The target was cold shock-like protein CspB: MSNKMTGLVKWFDAGKGFGFISPADGSKDVFVHFSAIQGNDYKTLDEGQNVEFSIEQGQKGPSAVNVVAL

The starting nanobody, numbered sequentially along its chain: DVQLVESGGGLVQAGGSLRLSCAASGFTISDYYVYWGRQAPGKGREWVSGIFPRTDSTAYASSVKGRFTISRDNAKNTLYLQMNNLKPEDTALYYCARDKDDDFGSEEDDYWGQGTQVTVSS

In silico complex, binder last:
């Protein structure tokens, strides 16, 4: 079951297209790729931005999915 | 040319330890998500542990958490897996890999090493 979580963007490198989110519940930081960001044309995140997301266990470990800027 | 060469595998008694190495060439190991996986005979590939670019953030499969430790030596451009308290079910071909295009997507498109065999006897 997917669970929606909230957190703050710890950092995001727009040039490389990835970063990390610090979950609000204090769990470990989670990787986010720009392709997981929901939205229109420009998929970036700002340090400290509030986001909603889920964590998916993939073939290469956990990552944030369905990331929505709040 | 991206290359990954694993070493350090072997035959070990249950409860023992091994340290695997993965020498990387053709890229800077700290710039990419790099990880260890394993494949036991007749089974699919299983992700074991990964270390994220630019940070020391690490992740582990539940089956190895507390027993295995991933690390990276940027000066030697080398990834390590310290495996402690080994069990017969840890027997597998262990390989290291690099995420291809920072998409954190399917592992089948990633760069892979040839693997190093770990056999744990009871």
């Amino acid at each position: 079951m997917s669970n929606k979580m909230t957190g703050l963007v710890k950092w995001f490198d727009a040039g490389k297209g990835f970063g990390f989110i610090s979950p609000a519940d204090g769990s470990k930081d989670v990787f986010v790729h720009f392709s997981a960001i929901q939205g229109n044309d420009y998929k970036t995140l700002d340090e400290g931005q509030n986001v909603e997301f889920s964590i998916e266990q993939g073939q290469k470990g956990p990552s944030a999915v369905n990331v929505v800027a709040l | 040319d991206v290359q990954l060469v694993e070493s350090g595998g072997g035959l070990v008694q249950a409860g023992g330890s091994l340290r695997l190495s993965c020498a990387a060439s053709g890229f800077t190991i700290s710039d990419y998500y790099v990880y260890w996986g394993r494949q036991a005979p007749g089974k699919g590939r299983e992700w074991v542990s990964g270390i994220f670019p630019r940070t020391d953030s690490t992740a582990y499969a539940s089956s190895v958490k507390g027993r295995f430790t991933i690390s990276r030596d940027n000066a030697k451009n080398t990834l390590y897996l310290q495996m402690n308290n080994l069990k017969p079910e840890d027997t597998a071909l262990y390989y290291c890999a690099r995420d291809k295009d920072d998409d954190f997507g399917s592992e089948e498109d990633d760069y892979w090493g040839q693997g190093t065999q770990v056999t744990v006897s009871s």

Nothing was measured in the laboratory: all structures and effects on binding are a model's predictions.

## Variant 1: positions 35 and 54

The binder's Tyr35 was changed to Asp and Arg54 to His. Tyr35, in CDR1, had rested against the target's Lys60, while Arg54, in CDR2, lay on target Trp11 and formed a salt bridge with Asp13. The variant ranked lower than the starting design, which remained the baseline. It could not be placed reliably on the target, so the loss of those contacts is only a plausible cause.

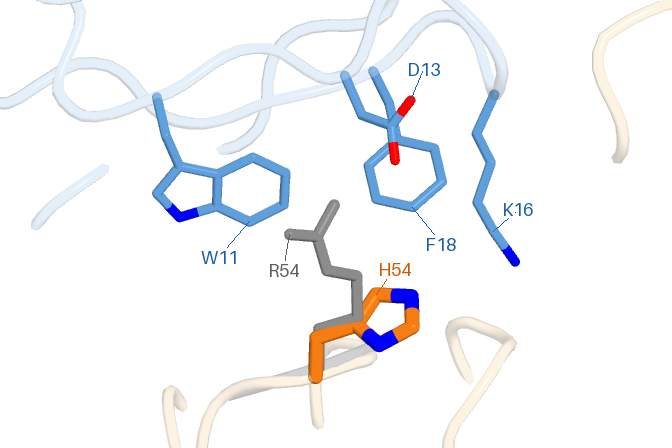
Arg54 to His, overlaid on the baseline pose, with the old side chain gray, the new one orange, and target Trp11, Asp13, Lys16 and Phe18 blue. Here and below, any dashes link polar atoms that lie close in one sampled model; the description keeps to bonds found in a majority of the models.

## Variant 2: positions 52 and 110

Phe52 to Gln replaced a CDR2 ring touching target Phe20 and Phe31, and Asp110 to Gly removed a CDR3 salt bridge to target Lys60. Computed binding went down. No dependable pose emerged, and either the aromatic contact or the charge pair may have been missed.

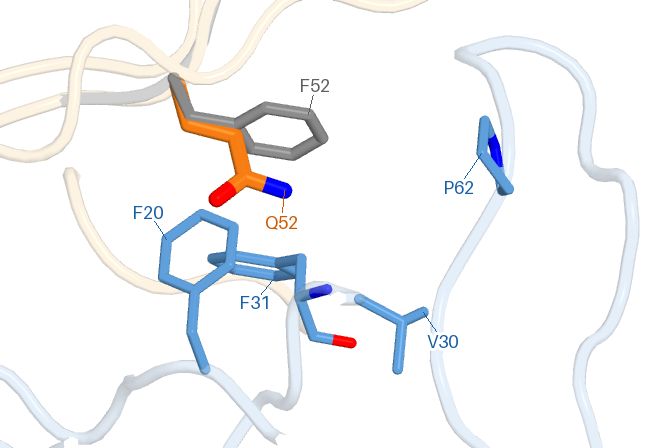
Phe52 to Gln, overlaid on the baseline pose, near target Phe20 and Phe31.

## Variant 3: positions 103 and 106

Asp103 to Tyr and Ser106 to Trp enlarged CDR3 residues that had only grazed the target, around His33 and Gln59 respectively. Predicted affinity was essentially unchanged, and neither was kept. The new rings lay against those same target residues, but binder Phe104 left target Phe31, perhaps cancelling any gain.

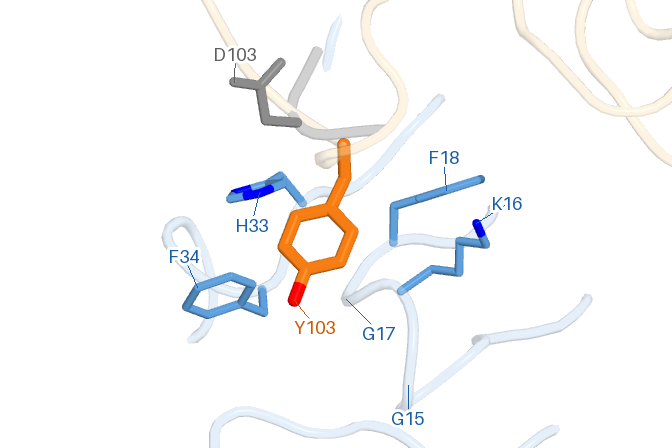
Asp103 to Tyr near target His33 and Phe34, with the baseline binder overlaid on the new pose.

## Variant 4: positions 102 and 107

In CDR3, Asp102 to Gln altered a residue skimming target His33, and Glu107 to Ser one that touched target Gln59 and made a backbone hydrogen bond to it. The ranking held about level, leaving the baseline in place. Gln102 gained a backbone hydrogen bond to target His33, while Ser107 bonded to target Gln59 and touched Lys60. Such polar contacts may only have repaid the cost of displacing water.

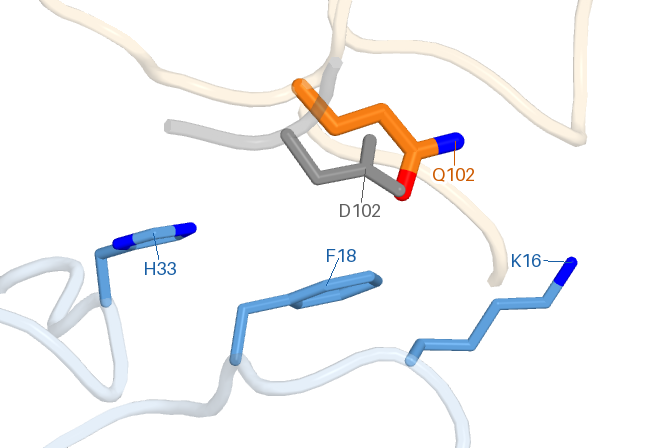
Asp102 to Gln beside target Lys16, Phe18 and His33.

## Variant 5: positions 101 and 107

Asp101 to Ser changed a CDR3 residue at the fringe of target His33, and Glu107 to Ile changed the partner of target Gln59. The modelled interface improved, and this became the baseline. Ile107 lay against target Gln59 and Lys60, whose side-chain carbons may suit a hydrophobic neighbour. Ser101 stayed peripheral, though its contribution cannot be excluded. Binder Phe104 gained a backbone hydrogen bond to target Ser35, while binder Arg54 lost its salt bridge.

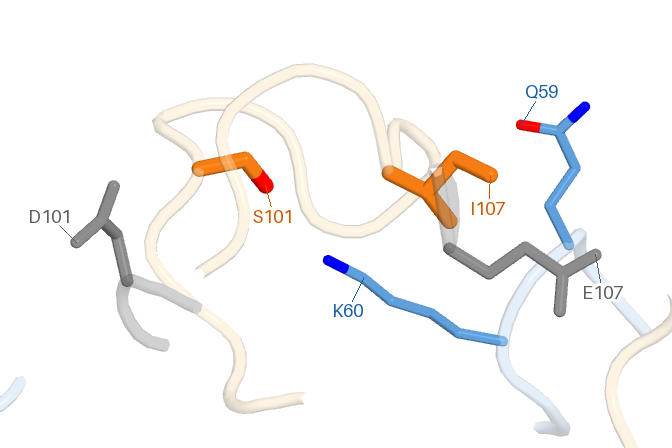
Glu107 to Ile and Asp101 to Ser, with target Gln59 and Lys60.

## Variant 6: positions 52, 101 and 107

Phe52 to Leu, Ser101 to Asp and Ile107 to Ala came together. On the target, the ring had covered Phe20, Phe31 and Pro62, the serine had made little contact, and the isoleucine had met Gln59 and Lys60. The calculation disfavored the combination. Leu52 exchanged target Pro62 for Asp29, and Asp101 and Ala107 gained backbone hydrogen bonds. These apparently did not compensate for smaller hydrophobic side chains.

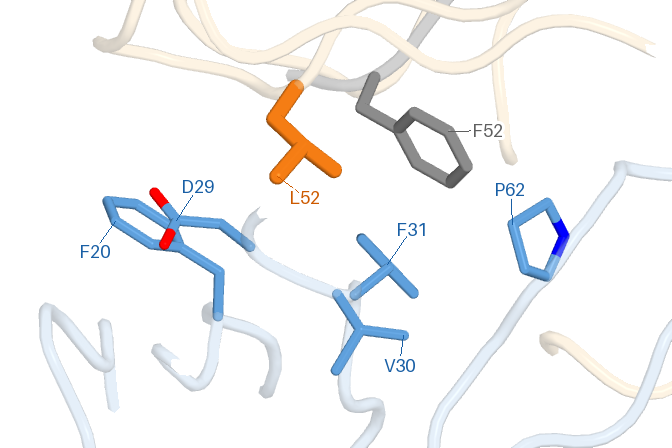
Phe52 to Leu among target Phe20, Asp29, Phe31 and Pro62.

## Variant 7: positions 102 and 104

Asp102 to Ile altered a marginal contact, while Phe104 to Gln replaced a CDR3 ring set among target Phe31, His33, Lys60 and Ser63. Predicted affinity fell. Ile102 stayed marginal and Gln104 found no lasting contact, suggesting that this site needs a ring more than a flexible amide.

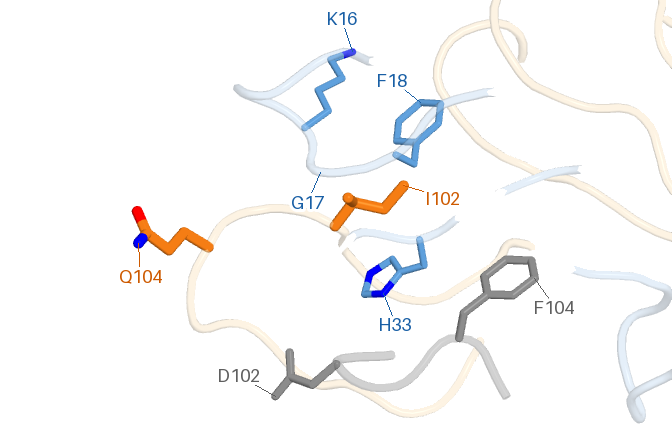
Phe104 to Gln and Asp102 to Ile near target Lys16 and His33, with the baseline binder overlaid on the new pose.

## Variant 8: positions 52 and 54

Phe52 to Leu was paired with Arg54 to Ile. The phenylalanine had touched target Phe20, Phe31 and Pro62, and the arginine target Trp11. This variant ranked lower. Ile54 reached target Trp11 and Phe20, and Leu52 again lost target Pro62. Branched side chains may fit this aromatic surface less well than flat groups.

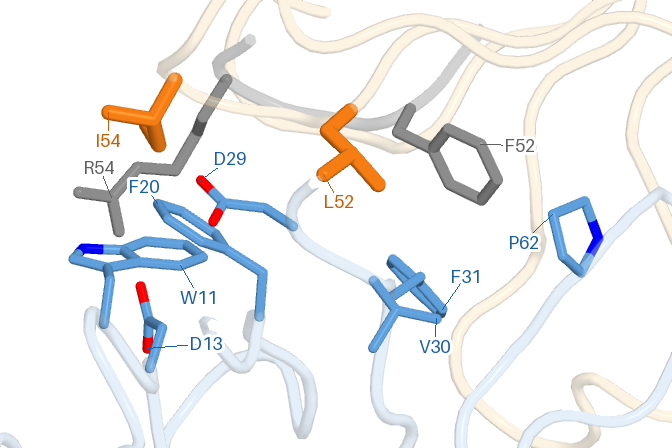
Phe52 to Leu and Arg54 to Ile, with target Trp11, Phe20 and Phe31.

## Variant 9: positions 99, 104 and 105

CDR3 received Asp99 to Met, Phe104 to Trp and Gly105 to Ser. Asp99 had hydrogen-bonded to target His33 and paired with Lys60, Phe104 had sat among target Phe31, His33, Lys60 and Ser63, and Gly105 had brushed target Gln59. Computed binding went up, and all three entered the baseline.

Met99 now lay on target Phe18 and Phe31. Trp104 kept the old ring's packing partners and added a hydrogen bond to target Ser63, while Ser105 remained peripheral. Better coverage of the target's aromatic face probably outweighed the lost salt bridge, although no substitution was tested alone.

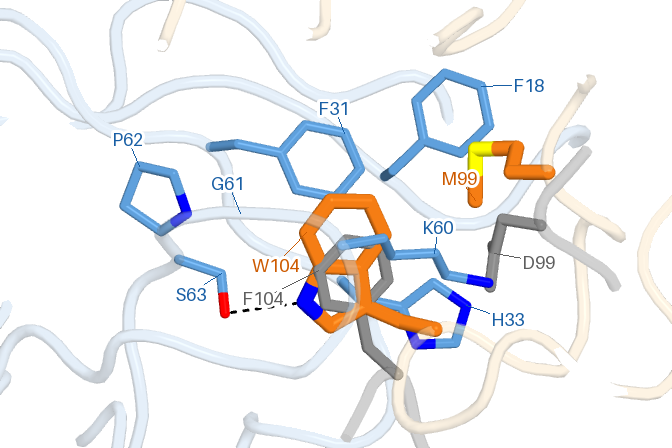
Phe104 to Trp and Asp99 to Met against target Phe18, Phe31, His33, Lys60 and Ser63.

## Variant 10: positions 54 and 57

Arg54 to Tyr and Ser57 to Trp put rings at CDR2 positions touching target Trp11 and Phe20, respectively. The modelled interface deteriorated sharply. Tyr54 met target Lys16 instead of Trp11, and Trp57 spread over target Phe20, Lys28 and Asp29. Binder Asp31 and Tyr32 lost their contacts, so the added bulk may have shifted the nanobody.

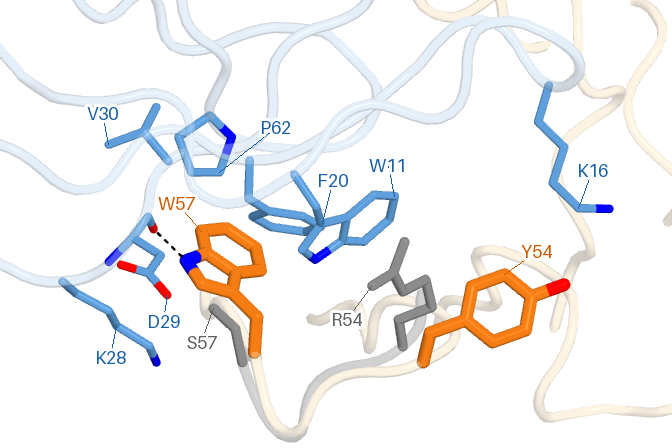
Ser57 to Trp and Arg54 to Tyr, with target Trp11, Lys16, Phe20 and Asp29.

## Variant 11: positions 32 and 104

Tyr32 to Glu removed a CDR1 ring from target Lys16 and Phe18, and Trp104 to Asn removed the indole from the site around target Phe31 and His33. Predicted affinity fell steeply. Glu32 formed a salt bridge with target Lys16, but Asn104 held no stable contact. The charge pair seemingly could not replace the aromatic packing.

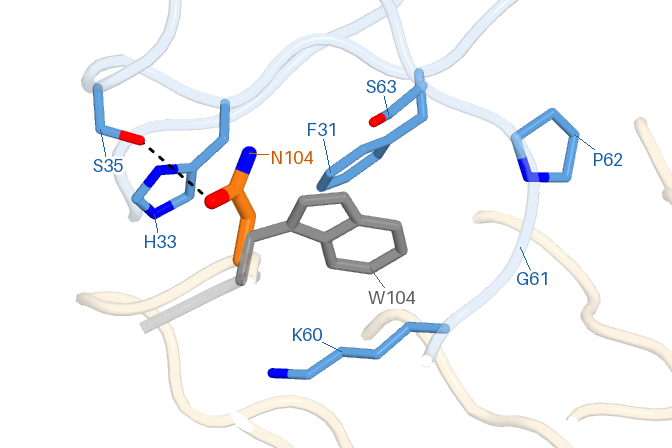
Trp104 to Asn beside target Phe31, His33, Lys60 and Ser63.

## Variant 12: positions 101, 104 and 107

Ser101 to Asp, Trp104 to Phe and Ile107 to Glu restored starting residues. The serine had made a backbone hydrogen bond to target His33, the tryptophan had bonded to target Lys60 and Ser63, and the isoleucine had lain along target Gln59 and Lys60. The variant ranked far lower. Those bonds disappeared, Phe104 lacked the contact with target His33, and Glu107 hardly reached the target, consistent with a looser CDR3.

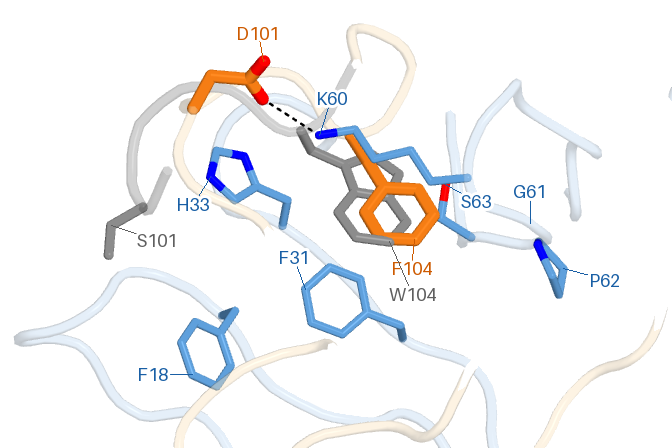
Trp104 to Phe and Ser101 to Asp near target Phe31, His33 and Ser63.

## Variant 13: positions 107 and 110

Ile107 to Leu reshaped the contact with target Gln59 and Lys60, and Asp110 to Thr removed the acid paired with that lysine. Computed binding went down markedly. The model gave no trustworthy pose. Losing the salt bridge is the larger chemical change, but leucine's different branching may also have mattered.

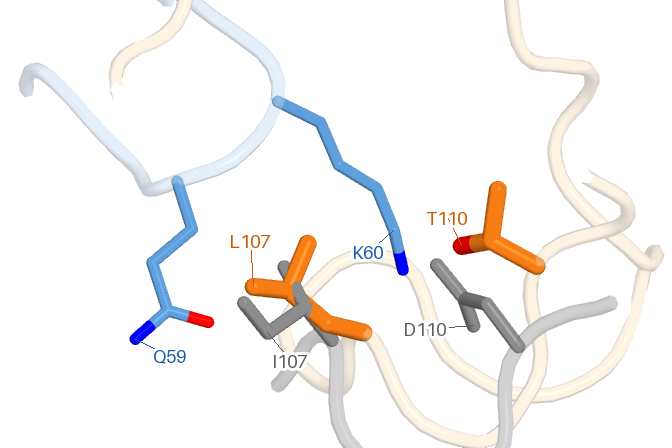
Ile107 to Leu and Asp110 to Thr, with target Gln59 and Lys60.

## Variant 14: positions 32 and 107

Tyr32 to Gly and Ile107 to Ala trimmed side chains resting on the target, the first on Lys16 and Phe18, the second on Gln59 and Lys60. The pair was strongly disfavored by the calculation. Gly32 made no persistent contact, while Ala107 still touched target Lys60 and made a backbone hydrogen bond to Gln59. CDR2 also lost some packing, suggesting that the effect spread across the interface.

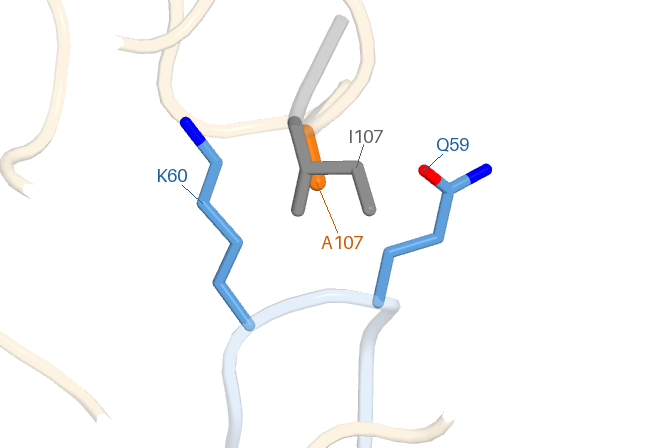
Ile107 to Ala beside target Gln59 and Lys60.

## Variant 15: positions 31 and 100

Asp31 to Glu lengthened a CDR1 residue touching target Lys16, and Lys100 to Arg changed a CDR3 residue with no consistent target partner. Predicted affinity rose, and the variant became the baseline. Glu31 sat near the like-charged target Asp13 and Arg100 remained unengaged, so the contacts do not explain the gain.

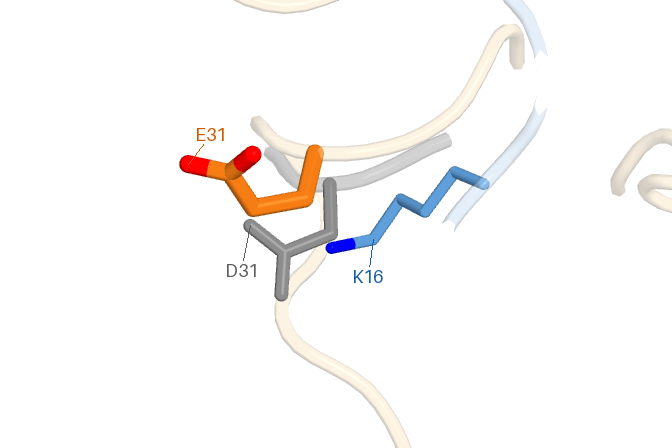
Asp31 to Glu, with target Lys16.

## Variant 16: positions 35 and 53

Tyr35 to Asp took a ring away from target Lys60, and Pro53 to Met replaced a CDR2 residue nestled among target Trp11, Phe18 and Phe31. The modelled interface deteriorated greatly, with no reliable placement. Proline's compact rigidity, tyrosine's packing or both may have been needed.

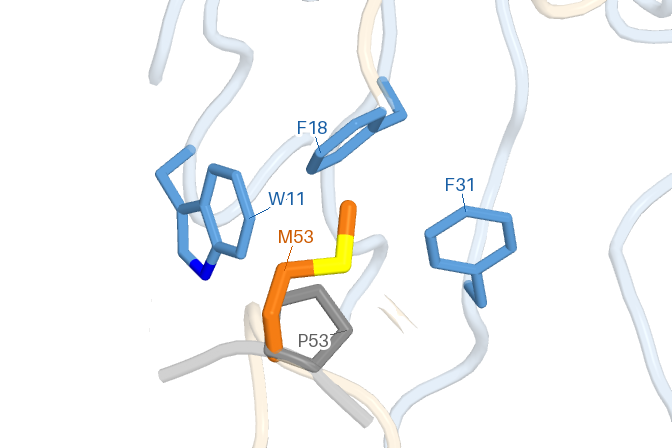
Pro53 to Met, overlaid on the baseline pose, among target Trp11, Phe18 and Phe31.

## Variant 17: positions 35, 53 and 57

Tyr35 to Leu, Pro53 to Tyr and Ser57 to Gly altered the respective contacts with the target's Lys60, its aromatic cluster around Phe18, and its Phe20. The result ranked much lower. Its pose was too uncertain to interpret, though a tyrosine could have crowded the proline's site.

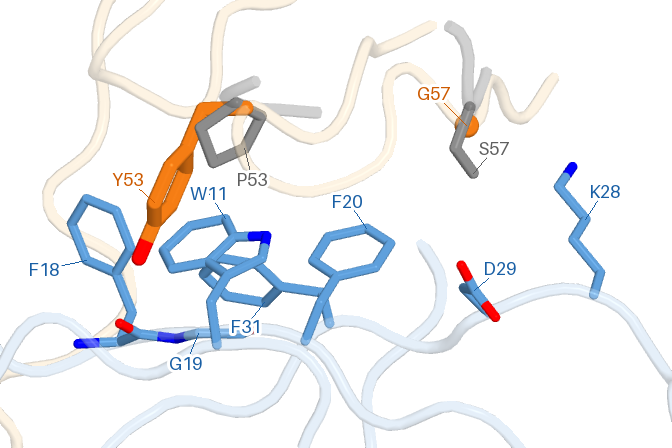
Pro53 to Tyr and Ser57 to Gly, overlaid on the baseline pose, near target Trp11, Phe18 and Phe20.

## Variant 18: positions 52 and 53

Phe52 to Leu and Pro53 to Val changed neighbours that together covered target Trp11, Phe18, Phe20, Phe31 and Pro62. Computed binding went down substantially. Leu52 retained only target Phe20 and Val53 had no regular partner, suggesting that shape matters here as well as hydrophobicity.

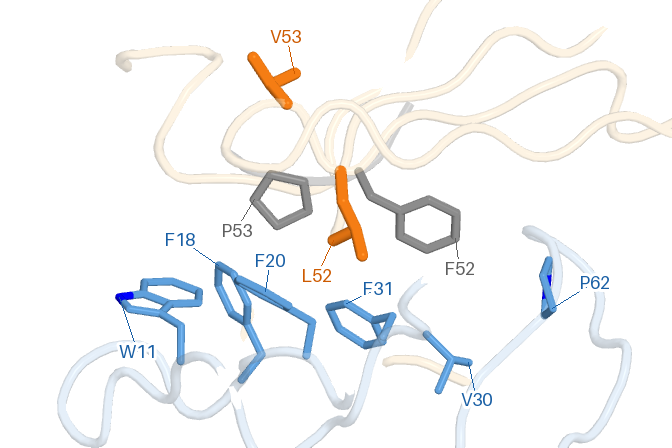
Phe52 to Leu and Pro53 to Val, with target Trp11, Phe18, Phe20 and Phe31.

## Variant 19: positions 55 and 110

Thr55 to Arg replaced a CDR2 contact with target Phe20, and Asp110 to Gln neutralized the partner of target Lys60. Predicted affinity fell a long way, and no convincing pose was found. The missing salt bridge, a bulky cation beside the aromatic patch, or both could be responsible.

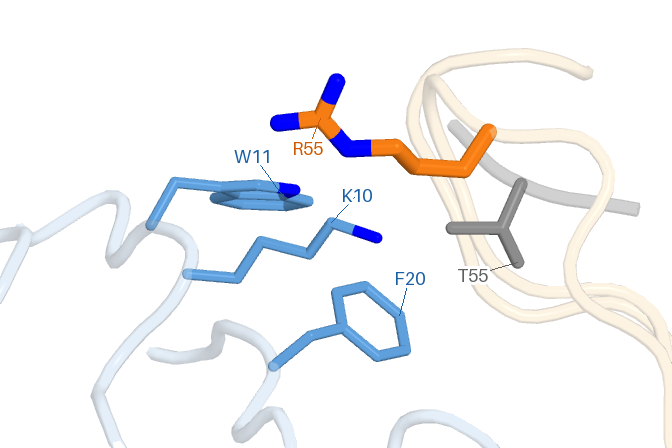
Thr55 to Arg near target Lys10, Trp11 and Phe20.

## The final design and what the predictions favor

Variant 15 was the best overall and ranked far higher than the start. It carried Asp31 to Glu, Asp99 to Met, Lys100 to Arg, Asp101 to Ser, Phe104 to Trp, Gly105 to Ser and Glu107 to Ile, and its interface was modelled with confidence.

Its sequence: DVQLVESGGGLVQAGGSLRLSCAASGFTISEYYVYWGRQAPGKGREWVSGIFPRTDSTAYASSVKGRFTISRDNAKNTLYLQMNNLKPEDTALYYCARMRSDDWSSIEDDYWGQGTQVTVSS

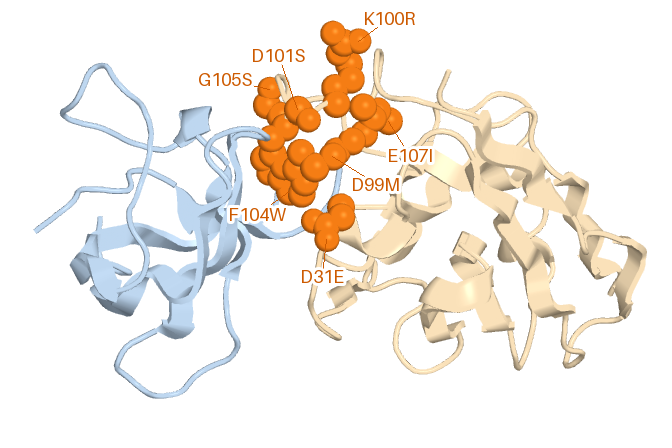
The final complex, with the target pale blue, the binder pale orange and side chains that differ from the start as orange spheres.

The predictions favor closely fitted nonpolar cover for the target's Trp11, Phe18, Phe20 and Phe31. On the binder, that means aromatic rings at 32 and 52, a compact proline at 53 and a flexible methionine at 99, with Arg54 lying on target Trp11 and pairing with Asp13. At binder position 104 they favor tryptophan, which spans target Phe31, His33 and Lys60 and hydrogen-bonds to Ser63.

The target's Lys60 is the other focus. The favored arrangement surrounds it with binder Tyr33, Tyr35, framework Trp47 and hydrophobic Ile107, and meets its charge with Asp110. Every variant that replaced Tyr35 or Asp110 lacked a reliable pose.

The calculations argue against shrinking the binder's contact rings or making them polar, neutralizing position 110, and crowding CDR2 with larger residues. Extra peripheral hydrogen bonds did not appear to offset lost packing. Because substitutions always came in groups, each preference for a single position remains an inference.